# Reading an antibody interface with a lipocalin-like protein

The target is a lipocalin-like domain-containing protein from Flavobacteriaceae, possibly just one domain of it. The site consists mostly of strands, with a few adjoining loops, and mixes hydrophobic and charged side chains. Our binder is an antibody Fv. Every structure and outcome here comes from computation, with no affinity measured.

Target sequence: MKNIFLLFFTFLVFFSGFSQKASTEFPESAIGIYKGILLIDSPKGKQEIPMEFHLKKTDSVHKFNYVLMYNNNPRNYTLIIKDREKGIYEIDENNGIILPSRFANNTLYSFFEVQGNFLSSRFSFSENELDFEILFSATKNKTTTGGTSKEIPEVFGFPISVVQKAILIKEKN

Starting binder: VH: EVKLVESGGGLVKPGGSLKLSCTASGIKLNIYSSSWVRQIPEKRLEWVASISRDGDTNYPDSVKGRFTISRDNVRNILYLQMSSLRSEDTALYYCARSLFLDYWGQGTLVTVSS VL: DIVMTQAAFSNPVTLGTSASISCRSTKSFDDDDGYIFLYWYLQKPGQSPQLLIYQILPFLSGVPDRFSSSGSGTDFTLRISRVEAEDVGVYYCAQNINNRPTFGGGTKLEIK

A model of the two together, with the target as the first chain:
């Protein structure tokens, strides 16, 4: 009886450890400070901007401090878990703007339009790195093609004018 | 902390040559573009050379063909080779980081005089 | 190259009041895409220039507290609310279209 209880106790402790490892999922797994350089390719030339991303816990298990730093100028946002299993998130800019987001394949995606620009945002997380991308399309430059018959649908194209890319390296603690 | 320190300035006669150095610490120079910007006392700033992260160089017409920017990624040093110097090249020469010019050294004085 | 023009002096200001510094370019920065590569630098007495403000793309700019940058086309203005003694120095506007930066002649901010 005593030896059987010791074996079961050790097995239960081991299973409890495995349950605690479930906290390594996104966004918890991405908590940290990431630093690098934002590279911008635009019709008017290239630019390089020091960039950081900070992801930190809050008192809410569903909310994370989500900070974008551009040349030491912070943008303080909140990442909100809406449905972790379905990969549904929101980025709250804390000013009335809320960006719907989808997490899939270690990547947080958003599409949005503001002041005549359509933007595609992509944050791809790996163990020690964040691959960041934003694409811009001016909506005034939207193309319309197709619609030449009932069998050929009308298609809107969104020419990309600006590409922003960064590889941010996670700091060690 | 990022620190840029220029050296190699001095007095040189017209038509002469001089090579400036900028030693960087706290950052690797090949991560950013780098530039040389000069300042004539009590006058405007003037960009005189840049080198991209990929090594592409660019110059204004005022110095093109006379100035050459280069970078030693192993020693982490930025250079400006100046030749055919003129009196109007007299200035305080700064090295600066990135296309933003977000960090500047303290400058090294170049005086072109007979 | 694009020429940036500034007056050499601002009107002297009283501490705690506002100041404005103007900058004009020979080429309009407002084409159809609305992209602006405009920068402001502050050179305090005895120091190197320091980056103060950048405006690059729609939604990508950096402006410190008490400072604002406005304008379009060829005319741009830096405003300083609640001027402090540490704001004294020479303010340069600059552009960097096609990675060929040019600077204004600088405007000296003076305190009464």

Numbering runs sequentially along each chain. Binder residues are marked heavy-chain or light-chain; unmarked residues belong to the target. Each step is compared with the baseline, the best design so far.

## Heavy-chain I31W and F100N

Heavy-chain I31 rests on the target's I37, and heavy-chain F100 on I49, P50 and N71. Would these replacements set predicted binding back?

No, it stands about still, and the baseline stays. The tryptophan only grazes I37, while the asparagine hydrogen-bonds to Q47. That bond may offset the lost packing.

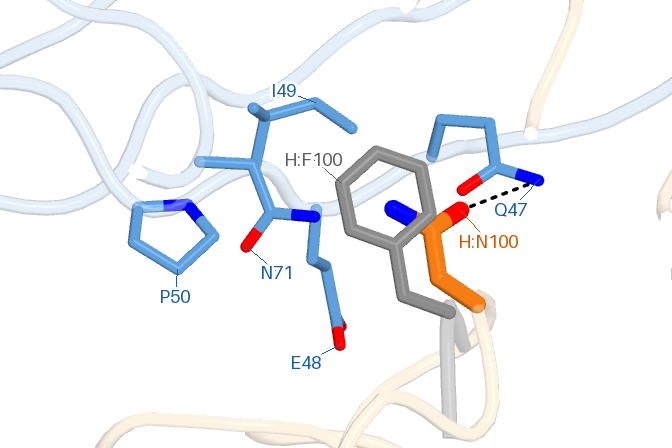
Heavy-chain F100N near Q47, I49, P50 and N71, with the old side chain gray, the new one orange and target residues blue. These views use one predicted model apiece and draw its polar contacts as dashes; the discussion ignores those that don't recur across predictions.

## Heavy-chain S33D, light-chain D32E and I56F

Heavy-chain S33 hydrogen-bonds to E48 through backbone and side chain. Light-chain D32 brushes K140, and light-chain I56 lies against Q47 and I49. Is predicted binding diminished in this variant?

Yes, greatly, and we discard it. No reliable pose emerges. Aspartate may repel E48, or phenylalanine may crowd its neighbors, but we cannot separate the causes.

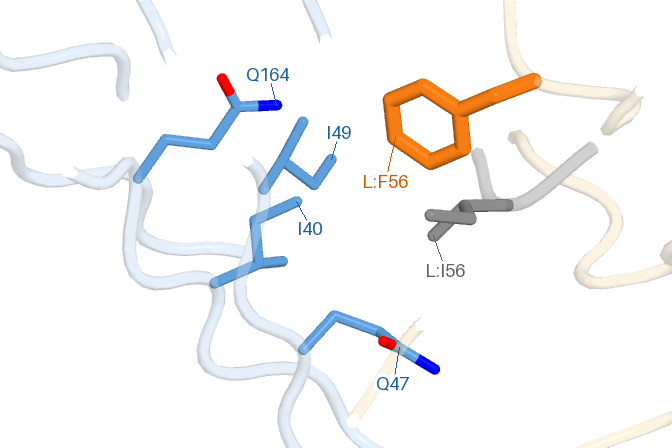
Light-chain I56F, laid onto the earlier design's pose, near I40, Q47, I49 and Q164.

## Heavy-chain Y32E, light-chain Y35R and F59M

Heavy-chain Y32 covers I37 and P50. Light-chain Y35 touches P43, K44 and V162, hydrogen-bonding to K44 and S161. Light-chain F59 meets V114, Q115 and F136, its backbone bonding to R75. Is the predicted effect enhancing, neutral or detrimental?

Severely detrimental, so the baseline stands. The binder's placement becomes uncertain. Removing three aromatic rings plausibly costs too much packing, especially when two give way to charges.

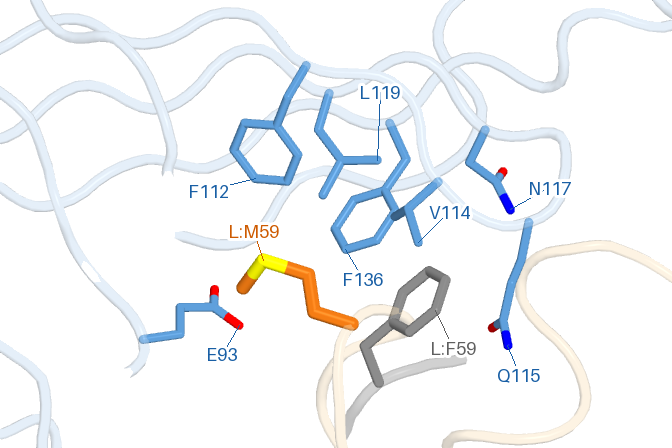
Light-chain F59M near V114, Q115 and F136.

## Heavy-chain S33R, R97G and L99I

Heavy-chain S33 bonds to E48, heavy-chain R97 skims P50, and heavy-chain L99 lies along K46, Q47 and E48. Any predicted binding penalty?

Yes, a large one, and nothing is kept. Arginine might seem a natural partner for E48, yet no convincing complex forms. It may be too long here, or the glycine and isoleucine may disturb CDR-H3.

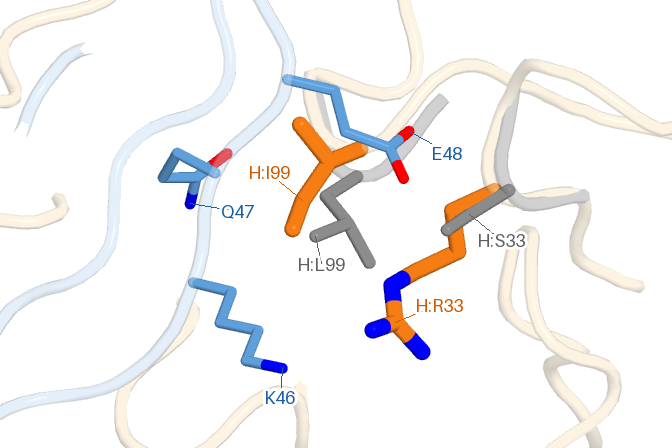
Heavy-chain L99I and S33R, laid onto the earlier design's pose, beside K46, Q47 and E48.

## Heavy-chain I31F and Y32W, light-chain N98V

Heavy-chain I31 and Y32 share I37, with the tyrosine also reaching P50. Light-chain N98 makes a backbone-to-backbone hydrogen bond with K44. Do these replacements leave predicted binding intact?

No, they impair it badly and are dropped. The pose is unresolved. Two enlarged neighbors could overcrowd I37, or valine could alter the backbone facing K44.

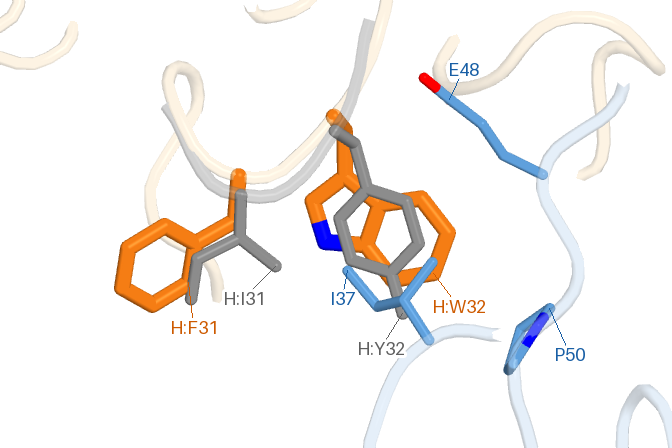
Heavy-chain Y32W and I31F near I37, E48 and P50.

## Heavy-chain D102L, light-chain D33E and G34D

Heavy-chain D102 grazes P50 and N71. Light-chain D33 brushes K140 and N141, while light-chain G34 has no steady partner. Would this be a move backward?

No, the prediction moves forward, and this becomes the baseline. The pose shifts. The leucine settles against P50 and N71, the glutamate meets F136 and hydrogen-bonds to S161, and the new aspartate forms a salt bridge with K44. Heavy-chain S98 gains a bond to the E48 backbone, while heavy-chain L99 loses its packing.

A nonpolar side chain suits proline, and an acid suits lysine. Both probably help, though the three replacements share the credit.

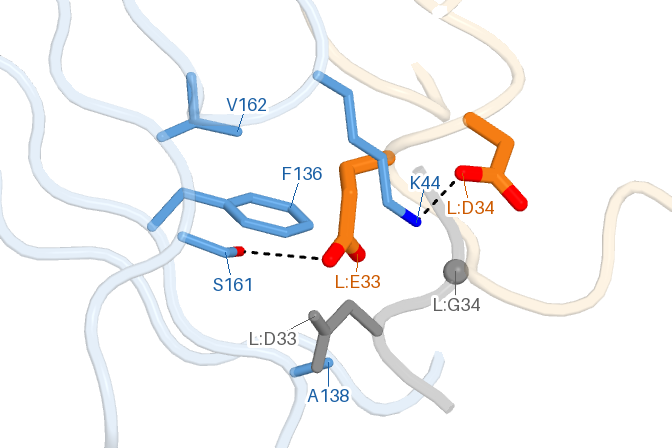
Light-chain D33E and G34D, with the old binder laid onto the new pose, near K44, F136, S161 and V162.

## Light-chain D34W and L60F

Light-chain D34 holds that salt bridge to K44, and light-chain L60 now leans on Y70 and R75. Is predicted binding diminished?

Yes, sharply, so we keep the baseline. No dependable pose remains. Tryptophan cannot supply the charge pair, and either ring may be too bulky.

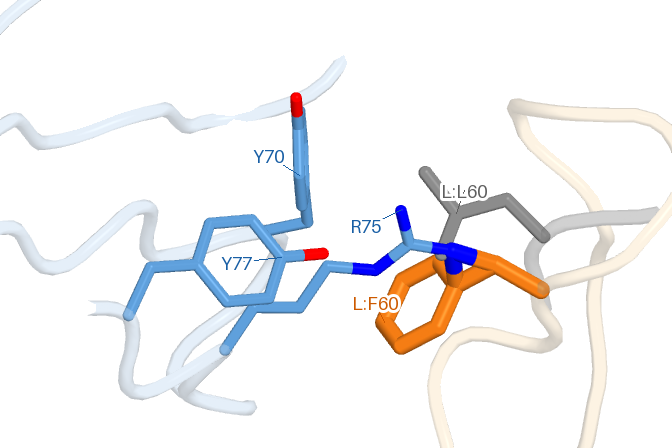
Light-chain L60F near Y70, R75 and Y77.

## Light-chain I36L and I56V

Light-chain I36 touches V162, its backbone bonding to Q47. Light-chain I56 touches Y70, its backbone bonding to Q164. How would you classify the predicted effect: enhancing, neutral or detrimental?

Enhancing, and both replacements join the baseline. Each keeps the same partners, so the local contacts do not explain the gain. Elsewhere, heavy-chain L99 returns to K46, Q47 and E48 as heavy-chain S98 and L101 lose packing, perhaps reflecting a subtle reseating.

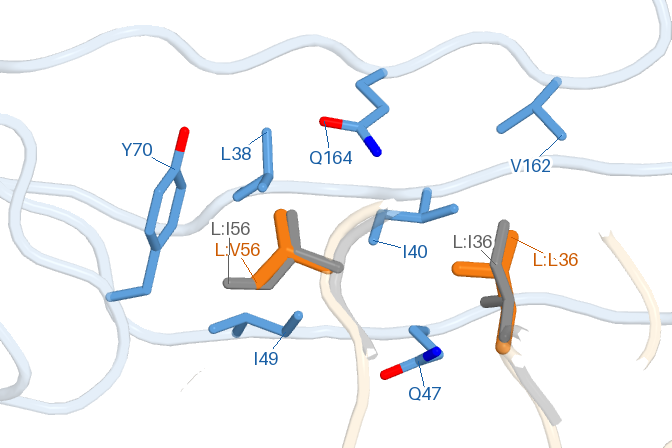
Light-chain I56V and I36L near Q47, Y70, V162 and Q164.

## Light-chain D32L, F37D and L57S

Light-chain D32 hydrogen-bonds to N117, light-chain F37 covers K44, G45 and K46, and light-chain L57 nestles against L119 and I134. Any predicted penalty?

Yes, a steep one; the baseline holds. The binder finds no trustworthy placement. Each replacement reverses its position's polarity, probably sacrificing a hydrogen bond and two packing surfaces together.

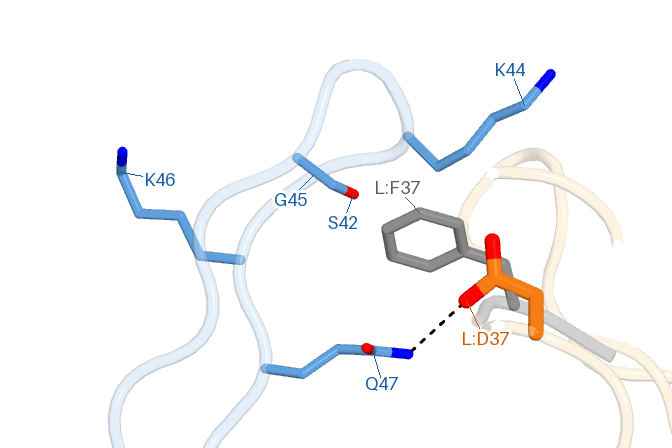
Light-chain F37D near K44, G45, K46 and Q47.

## Heavy-chain L99I, light-chain E33N and F37D

Heavy-chain L99 lines K46 through E48. Light-chain E33 only skims K44, F136, S161 and V162, while light-chain F37 covers K44 through K46. Does predicted binding stay intact?

No, it suffers greatly, and we discard the variant. Again the pose is uncertain. Light-chain F37D has now appeared in two collapses, suggesting that an acid cannot stand in for this ring even beside lysines. But heavy-chain L99I has too, so neither is isolated.

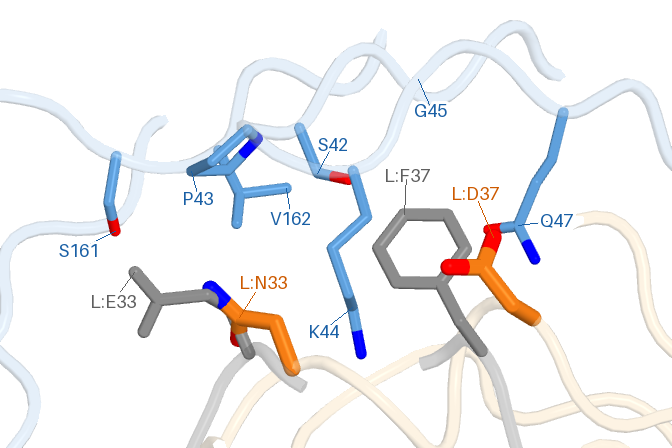
Light-chain F37D and E33N near K44, G45, Q47, S161 and V162.

## Heavy-chain F100T, light-chain I97F and N98D

Heavy-chain F100 now rests only on I49. Light-chain I97 grazes K44, and light-chain N98 bonds to its backbone. Would these changes set the binder back?

No, predicted binding advances, giving a new baseline. Threonine hydrogen-bonds to Q47 and the E48 backbone. Phenylalanine presses against K44, and aspartate preserves the backbone bond, though light-chain L36 loses its bond to Q47.

As the earlier asparagine suggested, heavy-chain position 100 can trade packing for polar contact. Threonine's additional bond may help, as may the ring against lysine's hydrocarbon stem.

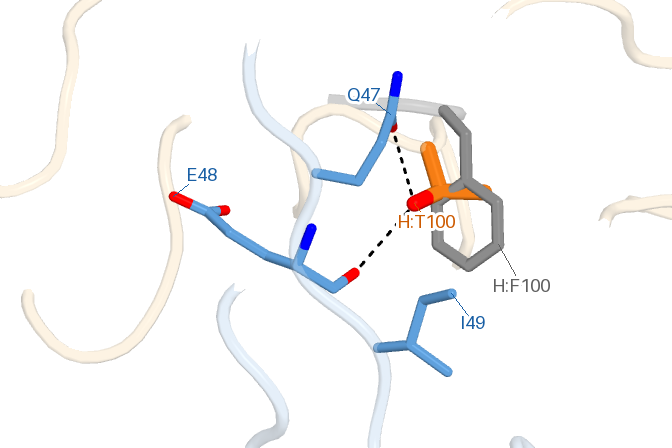
Heavy-chain F100T beside Q47, E48 and I49.

## Heavy-chain L102D, light-chain D34G and N99D

Heavy-chain L102 covers P50 and N71, light-chain D34 pairs with K44, and light-chain N99 hydrogen-bonds to the K46 backbone. Is predicted binding diminished here?

Yes, by a wide margin, and the baseline stays. The heavy-chain aspartate retains only P50, the glycine has no steady contact, and the K46 bond survives. Light-chain D31 and D32 also lose their links to K140 and N117. Undoing two earlier replacements probably explains much of the loss, although the third could contribute.

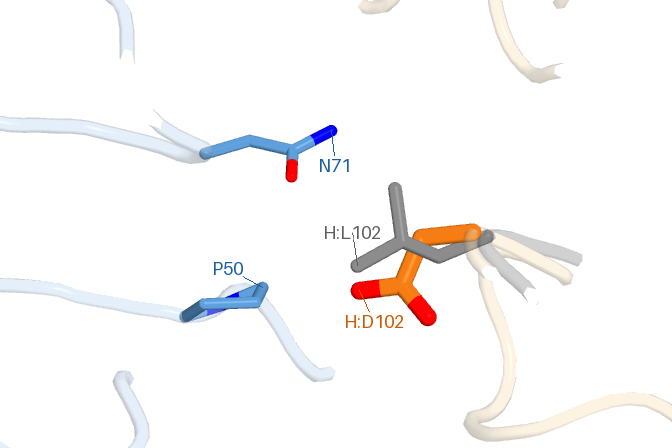
Heavy-chain L102D beside P50 and N71.

## Heavy-chain S33Y and R53F

Heavy-chain S33 bonds twice to E48, and heavy-chain R53 lies against L39 and E48. Do you expect an enhancing, neutral or detrimental effect?

The prediction is strongly detrimental, so neither is kept. Tyrosine touches E48 and retains the backbone bond but loses the side-chain one. Phenylalanine leaves L39 and scarcely reaches E48. This glutamate seems to prefer a small hydroxyl and a nearby positive charge.

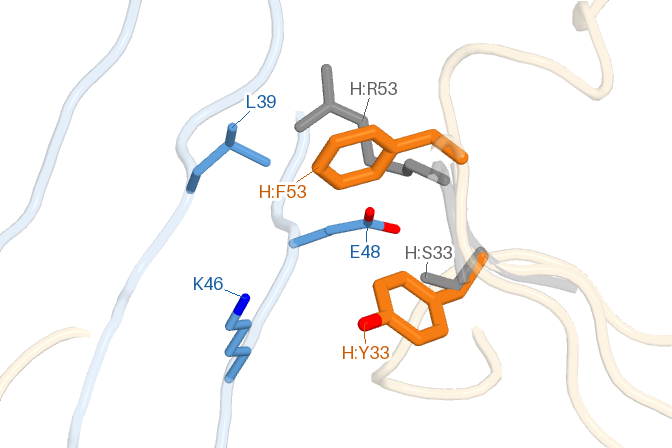
Heavy-chain S33Y and R53F near L39, K46 and E48.

## Heavy-chain S98G, light-chain F59L

Heavy-chain S98 hydrogen-bonds to the E48 backbone, while light-chain F59 now only brushes R75. Any predicted penalty?

Yes, a clear one, and the baseline stands. Leucine brushes R75 much as before, but glycine loses the E48 bond, and heavy-chain T100 loses its own as well. The serine may therefore help hold CDR-H3 against the strand.

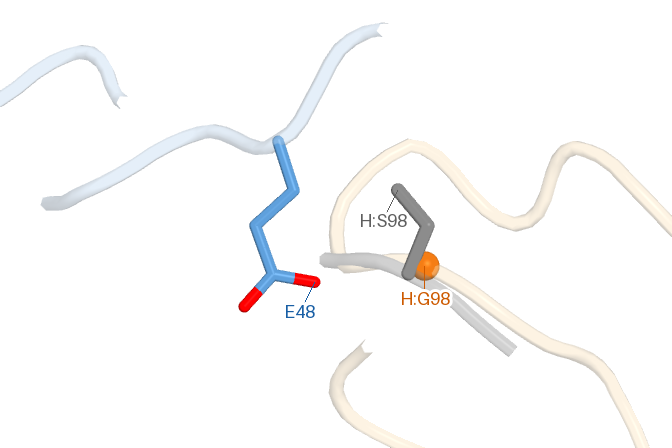
Heavy-chain S98G beside E48.

## Heavy-chain I31V and Y32R, light-chain L57F

Heavy-chain I31 grazes I37, and heavy-chain Y32 covers I37 and E48. Light-chain L57 fits against F136, V162 and Q164, its backbone bonding to Q164. Is predicted binding left intact?

No, it is badly impaired, and we drop all three. Valine loses steady contact, arginine keeps only I37, and phenylalanine keeps only F136. Light-chain E33 also loses F136 and S161, suggesting that the larger ring disturbs this patch.

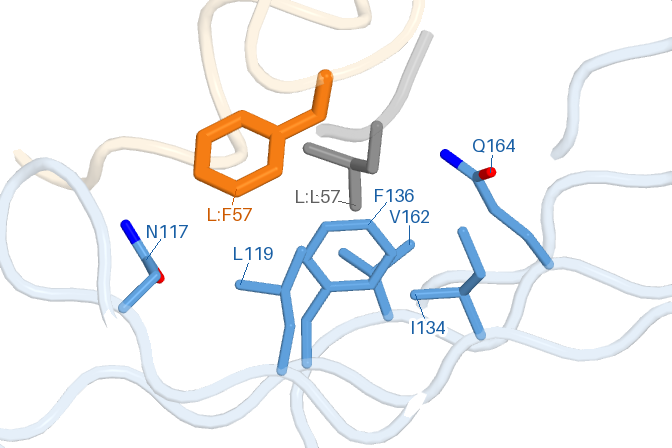
Light-chain L57F near L119, F136, V162 and Q164.

## Heavy-chain Y32F and R53P, light-chain F97Y

Heavy-chain Y32 touches I37 and E48, heavy-chain R53 touches L39 and E48, and light-chain F97 rests on K44. Would this be a move backward?

Yes, predicted binding worsens greatly, and the baseline is unchanged. Both new aromatics keep their partners, and the phenylalanine adds P50. Proline, however, abandons L39 and only skims E48. Losing the arginine is the likeliest cause, consistent with heavy-chain R53F, though neither was tried alone.

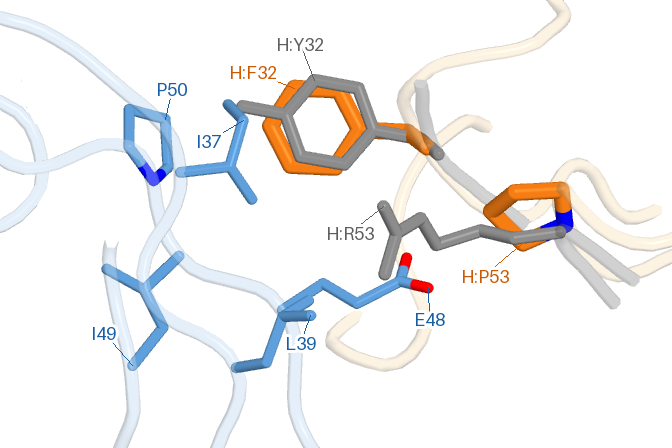
Heavy-chain Y32F and R53P near I37, L39, E48 and P50.

## What this target wants

The best design carries heavy-chain F100T and D102L with light-chain D33E, G34D, I36L, I56V, I97F and N98D. It is predicted to bind far better than the start, with a confidently modelled interface.

Final binder: VH: EVKLVESGGGLVKPGGSLKLSCTASGIKLNIYSSSWVRQIPEKRLEWVASISRDGDTNYPDSVKGRFTISRDNVRNILYLQMSSLRSEDTALYYCARSLTLLYWGQGTLVTVSS VL: DIVMTQAAFSNPVTLGTSASISCRSTKSFDDDEDYLFLYWYLQKPGQSPQLLIYQVLPFLSGVPDRFSSSGSGTDFTLRISRVEAEDVGVYYCAQNFDNRPTFGGGTKLEIK

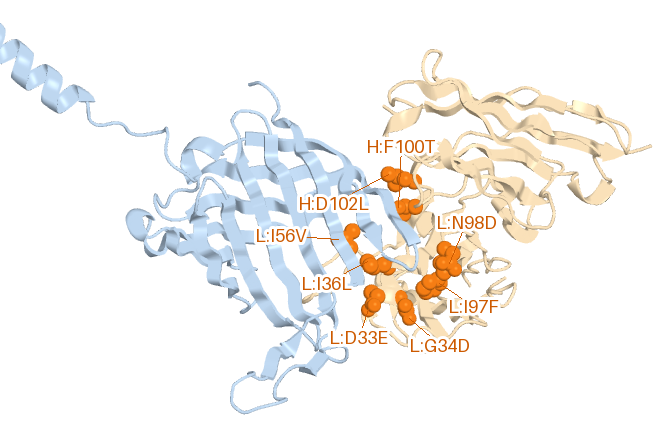
The final complex, with the target pale blue, the binder pale orange and side chains that differ from the start as orange spheres.

Along the strand bearing Q47 and E48, the predictions favor small hydrogen-bonding side chains at heavy-chain S33, S98 and T100, flanked by heavy-chain Y32, R53 and L99. P50 suits the nonpolar heavy-chain L102.

Around K44, they favor acids at light-chain D31 and D34, rings at light-chain F37 and F97, and the backbone bond from light-chain D98. The F136 and V162 patch takes light-chain L36 and L57, with light-chain E33 reaching S161. Near Y70, they favor the modest aliphatic side chains of light-chain V56 and L60.

The predictions argue against replacing heavy-chain S33 with something charged or bulky, removing heavy-chain R53, giving up the charge or ring at light-chain D34 or F37, and enlarging light-chain V56, L57 or L60 into aromatics. Because replacements always came in groups, each single-position preference remains an inference.